User: A glutamate on a strand of the Bacillota chemotaxis protein CheW faces this nanobody's CDR1.
The target: MFFYYIKIIGGVTVEKDNKVVILKTQDRKYAIDVYNVERILEYTKPKALPETSEHIIGIMSYEESILPVIDLNKRLYKEGYLDTGENKIVVIIWEDHRLGLMVDDVLEIKDIEEDKIHKKAEVNTEIKKEYLKGFIKEDEDIIIYLNPNKIFSSSQKEELKDVIKDS
The starting nanobody: QVQLQESGGGLVQPGGSLRLSCAASGSTSFLLRMGWYRQAPGKQRELVAAIALPESTNYADSVKGRFTISRDNAKNTVYLQMNSLKPEDTAVYYCTASTLSSTDDYWGQGTQVTVSS

Modelled complex:
Amino acid sequence: MFFYYIKIIGGVTVEKDNKVVILKTQDRKYAIDVYNVERILEYTKPKALPETSEHIIGIMSYEESILPVIDLNKRLYKEGYLDTGENKIVVIIWEDHRLGLMVDDVLEIKDIEEDKIHKKAEVNTEIKKEYLKGFIKEDEDIIIYLNPNKIFSSSQKEELKDVIKDS
Amino acid sequence: QVQLQESGGGLVQPGGSLRLSCAASGSTSFLLRMGWYRQAPGKQRELVAAIALPESTNYADSVKGRFTISRDNAKNTVYLQMNSLKPEDTAVYYCTASTLSSTDDYWGQGTQVTVSS
Repeated sequence: MFFYYIKIIGGVTVEKDNKVVILKTQDRKYAIDVYNVERILEYTKPKALPETSEHIIGIMSYEESILPVIDLNKRLYKEGYLDTGENKIVVIIWEDHRLGLMVDDVLEIKDIEEDKIHKKAEVNTEIKKEYLKGFIKEDEDIIIYLNPNKIFSSSQKEELKDVIKDS
Repeated sequence: QVQLQESGGGLVQPGGSLRLSCAASGSTSFLLRMGWYRQAPGKQRELVAAIALPESTNYADSVKGRFTISRDNAKNTVYLQMNSLKPEDTAVYYCTASTLSSTDDYWGQGTQVTVSS
């Protein structure tokens, strides 16, 4: 099930299947592969766009291009959260483009043992399993392990690409 | 607190080549994006090339096809191979790096590249 992501890293061939960045948004924690993360930015309020999907908070300028900024809670749970101005934006590499994920904080990088990645966590969630690499249970926390390349439908991906292109 | 040390700059004739290196030291537990910016006299600093961990690269249009960025994660070092150099490439070249722990980039002191006859 897990993608062998590491083979594409520069002149170093390293298998690091389960090295993740832990992100926090209100009462939820997410994990994404560290190799999807380009950098962390201070939050700047994105420009809202009319008639776009709810999970698209807006856009901002990023290195001569447009960076769509995503509310993960809205995408995955139909719940948004407050933009406090103290949030961070995690820039990820997504299908030859870049997306920003608005988060409350970036907590840490962890090596996650395979036996802590569960496919059948009975979390009461509406998230389709195809969007996930699984759930990580650590002590009292359940962390949602995402594949950013799979959390959008085909039409949602085209919307994001149109937003980037129409800048 | 990451320290970046550039090397490899110098004087070269038009059409020549140089290879810049930048070694990171200090708190390097996870460098994310590394790259090169340049600043010519009287001009603003501009991106030259950047590379993220999965070899996702970004180049300024003015250097595409001539410059190649690469990195050695074991050595925390980024390289810029500069071929077919032009007088317009004359600038101070700065190494940059981002980390998970900070939203500010780290910058080196810069290395001079001069392309002239």
How should I read the comparisons?

Expert: Every structure and binding effect here is a computed prediction, not a measurement. Each candidate is compared with the parent, the best design so far. Edits are on the nanobody, and numbering is sequential, not by antibody convention.

User: CDR3's Leu100 rests against CheW's Val21, Ile40, Val106, Glu108 and Ile109. Sort Leu100→Val: stronger, weaker or no change?

Expert: Stronger in the prediction, so it becomes the parent. Valine keeps only CheW's Val21, Val106 and Ile109; a compact side chain may seat better in this hydrophobic patch.

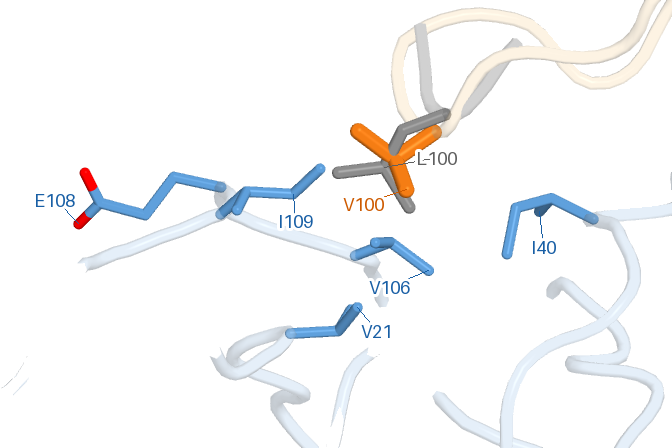
Leu100→Val near CheW's Val21, Val106 and Ile109, with the old side chain gray, the new orange and the target blue. Here and below, any dashes link polar atoms that lie close in one sampled model; only those that persist from model to model count as bonds in the text.

User: CDR2's Pro54 lies against CheW's Tyr35. Would Pro54→Ser hurt the grip?

Expert: No, predicted binding improves, and serine stays. It keeps that contact, while the nanobody's Leu53 reaches CheW's Val34 and its Asn58 hydrogen-bonds to CheW's Glu63. Removing proline's constraint probably lets the loop settle.

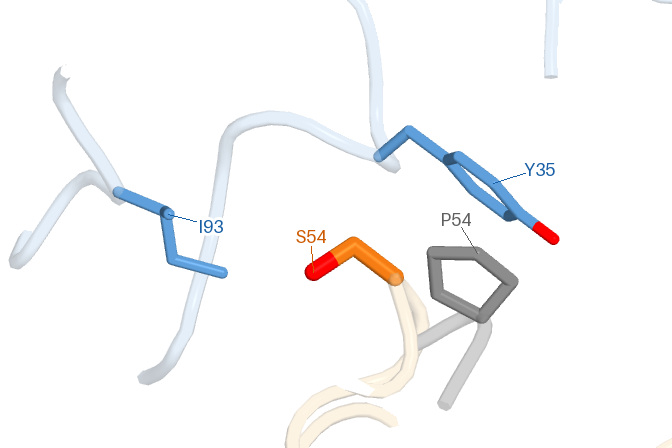
Pro54→Ser near CheW's Tyr35 and Ile93.

User: Leu32 touches CheW's Glu38, Thr57 grazes its Arg98, and Thr103 lies along its Ile40, Leu41, Glu42 and Lys88, hydrogen-bonding to Glu42. Is Leu32→Ile/Thr57→Asn/Thr103→Pro an improvement?

Expert: No, it's a predicted step backward. Proline cannot donate the bond to Glu42, and the nanobody's Arg33 loses its backbone hydrogen bond with Glu38. Either loss could matter, but no edit is isolated.

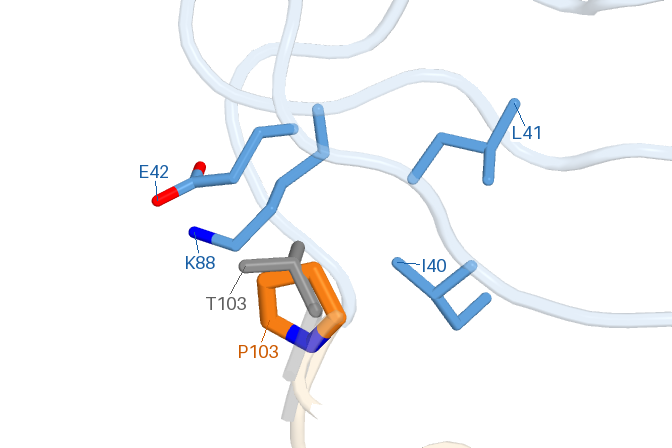
Thr103→Pro beside CheW's Ile40, Leu41, Glu42 and Lys88.

User: Besides that backbone bond, CDR1's Arg33 leans on CheW's Glu38 and salt-bridges its Glu63, close to its positive Arg39. Is Arg33→Asn stronger, weaker or unchanged?

Expert: Much weaker, by prediction. The backbone bond survives, but the salt bridge goes, as does a bond from the nanobody's Ser56 to CheW's Arg98. A long, positive side chain seems valuable near these glutamates.

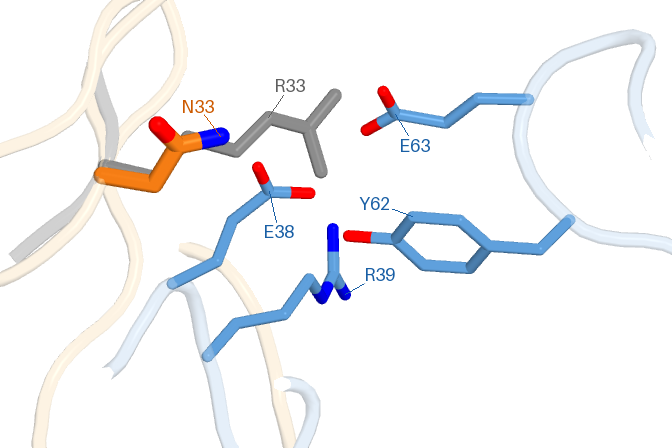
Arg33→Asn near CheW's Glu38, Arg39 and Glu63.

User: Leu32 and Arg33 meet CheW's Glu38, Ala52 skims its Glu38 and Ile93, and Asp105 salt-bridges its Arg39. Would Leu32→Gln/Arg33→Leu/Ala52→Asn/Asp105→Met hurt?

Expert: Yes, predicted binding weakens sharply. The candidate cannot be placed reliably, so its contacts are unknown. Removing the charges at 33 and 105 is a plausible cause.

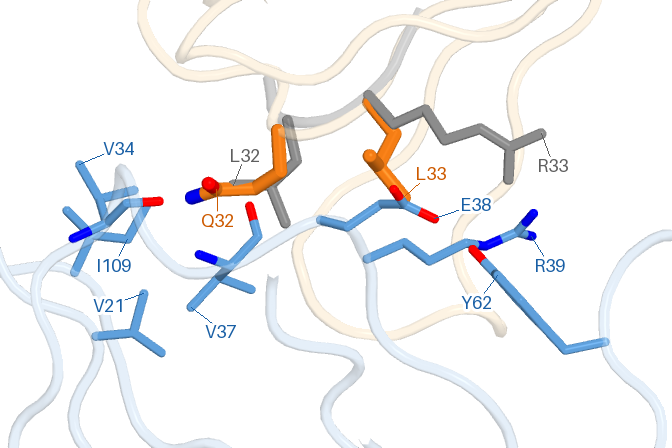
Arg33→Leu and Leu32→Gln, overlaid on the earlier design's pose, near CheW's Val37, Glu38 and Arg39.

User: CDR2's Ser56 touches CheW's Ile93 and hydrogen-bonds to its Arg98. Does Ser56→Leu improve on the parent?

Expert: No, it's predicted to be on par, so the parent stands. Leucine rests against both residues, perhaps making up for the lost hydrogen bond.

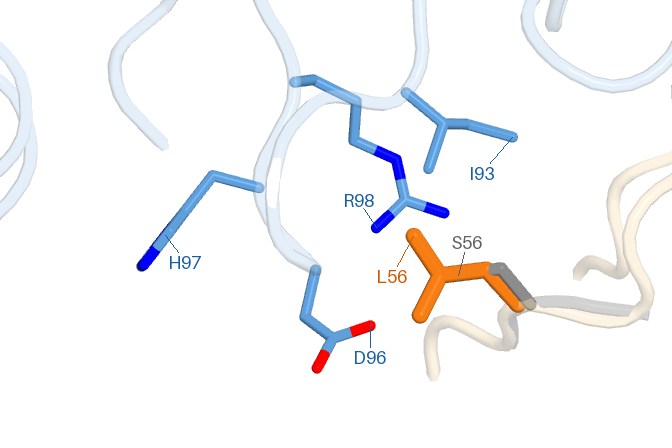
Ser56→Leu near CheW's Ile93 and Arg98.

User: CDR3's Ser98 just brushes CheW's Arg39. Where does Ser98→Tyr fall: stronger, weaker or unchanged?

Expert: Weaker, as modelled. Tyrosine lies against Arg39 and bonds to the backbone of CheW's Ile40, but the nanobody's Arg33 loses its backbone bond and its Thr103 loses some packing. The ring probably crowds them.

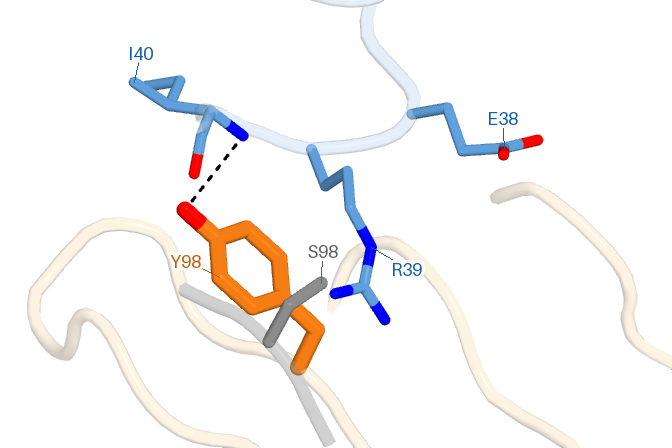
Ser98→Tyr beside CheW's Glu38, Arg39 and Ile40.

User: CDR3's Ser102 only grazes CheW's Ile40. Would Ser102→Asp loosen the grip?

Expert: No, predicted binding holds steady, and the parent stays. Aspartate is just as peripheral, so its charge probably faces solvent.

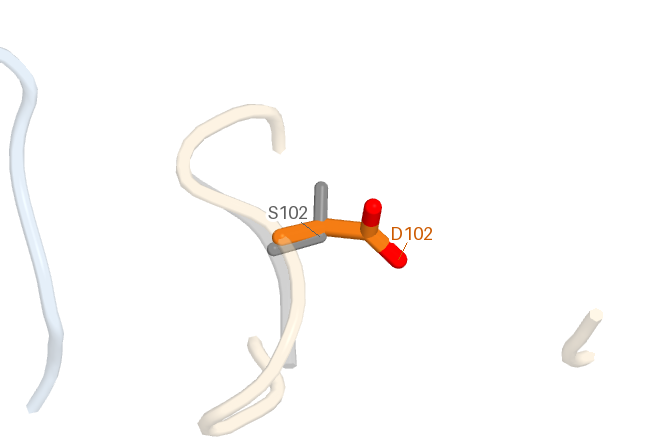
Ser102→Asp, with no target residue near enough to draw.

User: Ser29 skims CheW's Ile109, Ser56 meets its Ile93 and Arg98, and Asn58 bonds to its Glu63. Is Ser29→Asp/Ser56→Val/Asn58→Lys an improvement?

Expert: Yes, a predicted improvement, and all are carried forward. Asp29 has no lasting contact, Val56 keeps Ile93, and Lys58 salt-bridges Glu63 and bonds to its backbone. That charge pairing is an appealing explanation, though no candidate isolates it.

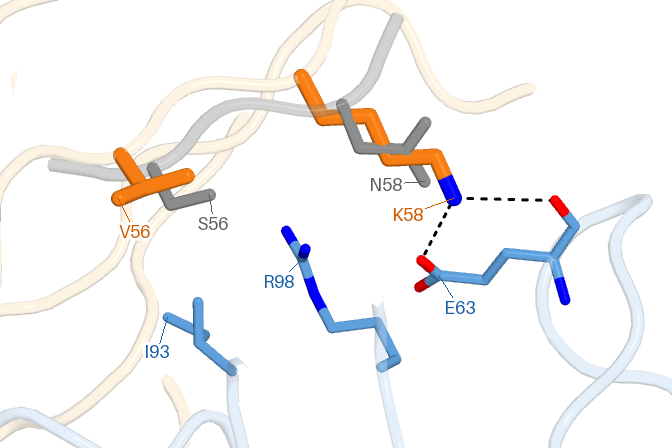
Ser56→Val and Asn58→Lys near CheW's Glu63, Ile93 and Arg98.

User: Phe30 touches CheW's Lys19 and Ile109, Ser54 its Tyr35, and Val100 its Val21 and Ile109; Ser98 brushes its Glu38 and Arg39. Is Phe30→Val/Ser54→Pro/Ser98→Ala/Val100→Leu stronger, weaker or unchanged?

Expert: Far weaker in the prediction. Leu100 touches more, but Val30 loses Lys19, Pro54 leaves Tyr35, and the nanobody's Arg33 loses its backbone bond. Undoing the earlier gains at 54 and 100 is the likeliest cause.

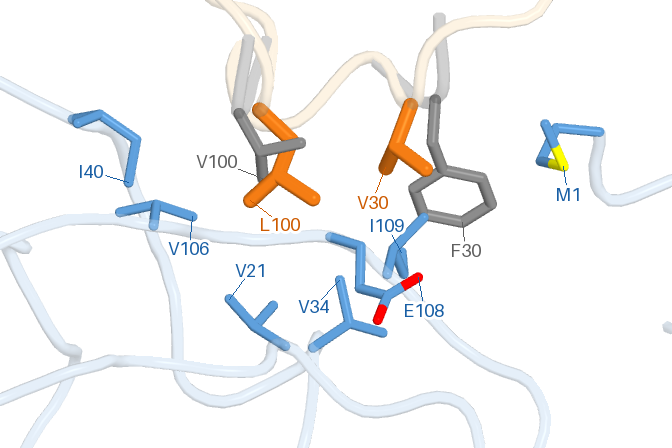
Val100→Leu and Phe30→Val near CheW's Val21, Ile40 and Ile109.

User: CDR2's Glu55 has no lasting contact with CheW. Would Glu55→Gly hurt?

Expert: No, computed binding is about level, so the parent remains. Glycine makes no stable contact either, suggesting this side chain matters little.

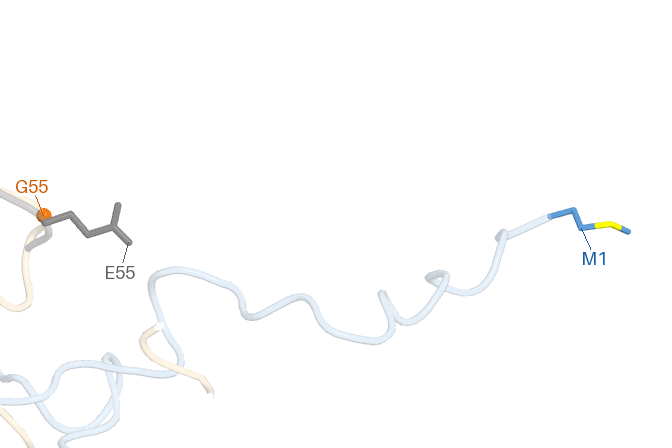
Glu55→Gly with CheW's Met1.

User: Val100 sits against CheW's Val21 and Ile109. Is Val100→Thr better than the parent?

Expert: No, it's modelled as on par, and valine stays. Threonine keeps only Ile109, but shares valine's small, branched shape, which may count for more than hydrophobicity.

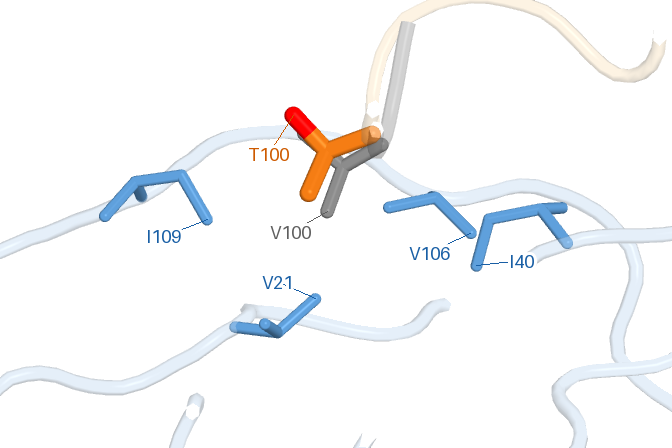
Val100→Thr near CheW's Val21 and Ile109.

User: Ser98 lightly touches CheW's Glu38 and Arg39. Sort Ser98→Glu: stronger, weaker or no change?

Expert: Much weaker, the prediction says. Glutamate salt-bridges Arg39, yet the nanobody's Arg33 loses its backbone bond and packing with Glu38. As with tyrosine, bulk probably disturbs that pairing, and Glu38 may repel the new charge.

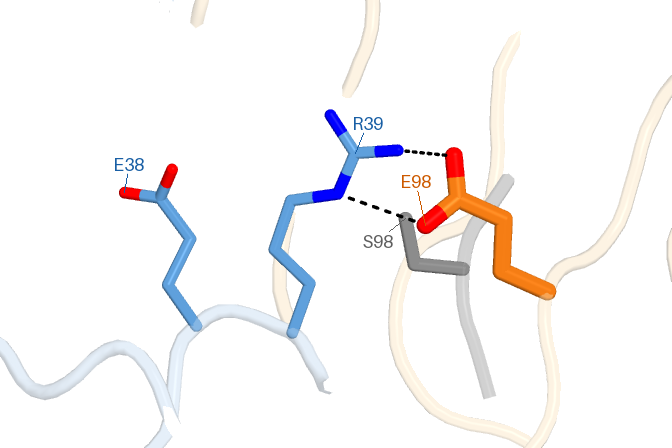
Ser98→Glu beside CheW's Glu38 and Arg39.

User: Phe30 meets CheW's Lys19 and Ile109, Ala52 grazes its Ile93, Ser98 brushes its Glu38 and Arg39, and Asp104 has no stable contact. Would Phe30→Val/Ala52→Ser/Ser98→Ala/Asp104→Ser hurt?

Expert: No, predicted binding improves, making this the parent. Val30 keeps Ile109, Ala98 settles against Arg39, and the nanobody's Ser54 gains a bond to the backbone of CheW's Tyr35. Ser52 and Ser104 remain marginal. Credit cannot be divided, but Val30 and Ala98 are evidently tolerated in this setting.

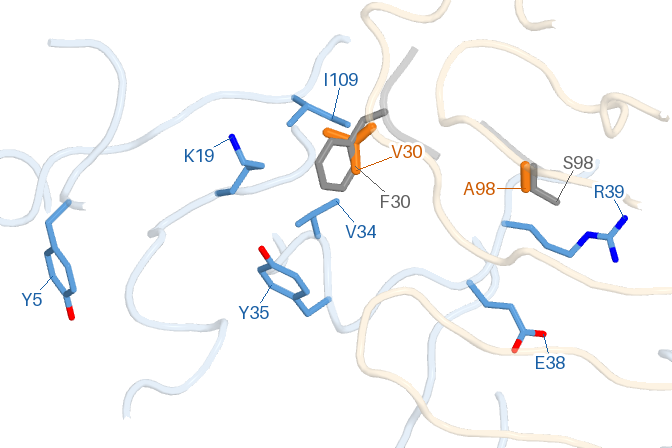
Phe30→Val and Ser98→Ala near CheW's Lys19, Arg39 and Ile109.

User: CDR2's Leu53 covers CheW's Val34 and Tyr35. Is Leu53→Val an improvement?

Expert: No, predicted binding is on par, so leucine stays. Valine keeps only Tyr35, and the nanobody's Val30 loses CheW's Ile109. A new contact from its Leu32 to CheW's Val37 may compensate.

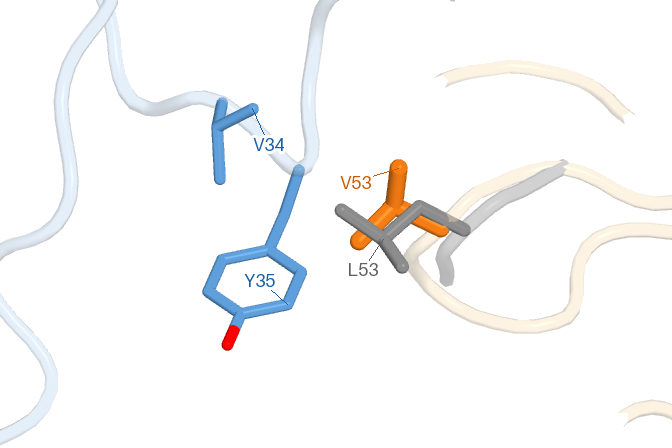
Leu53→Val beside CheW's Val34 and Tyr35.

User: Which design comes out best, and what does CheW want?

Expert: The best carries Ser29→Asp/Phe30→Val/Ala52→Ser/Pro54→Ser/Ser56→Val/Asn58→Lys/Ser98→Ala/Leu100→Val/Asp104→Ser. It is predicted to bind far better than the start, with a confidently modelled interface.
Its sequence: QVQLQESGGGLVQPGGSLRLSCAASGSTDVLLRMGWYRQAPGKQRELVAAISLSEVTKYADSVKGRFTISRDNAKNTVYLQMNSLKPEDTAVYYCTAATVSSTSDYWGQGTQVTVSS

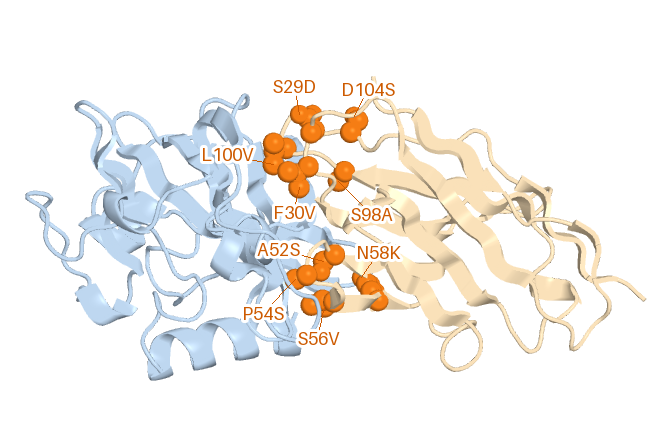
The final complex, with CheW pale blue, the nanobody pale orange and side chains changed from the start as orange spheres.

The predictions favor a nanobody with arginine at 33, paired backbone to backbone with CheW's Glu38 and salt-bridging its Glu38 and Glu63. Lys58 also meets CheW's Glu63, Asp105 its Arg39, and Thr103 its Glu42, though none is tested alone.

Around that polar center, they favor a small, branched residue at 100 against CheW's Val21 and Ile109, serine over proline at 54 beside its Tyr35, and leucine or valine at 53. Positions 55, 56 and 102 look tolerant. They disfavor losing the charge at 33, putting anything bulky at 98, and buying new contacts at the cost of the backbone bond to CheW's Glu38.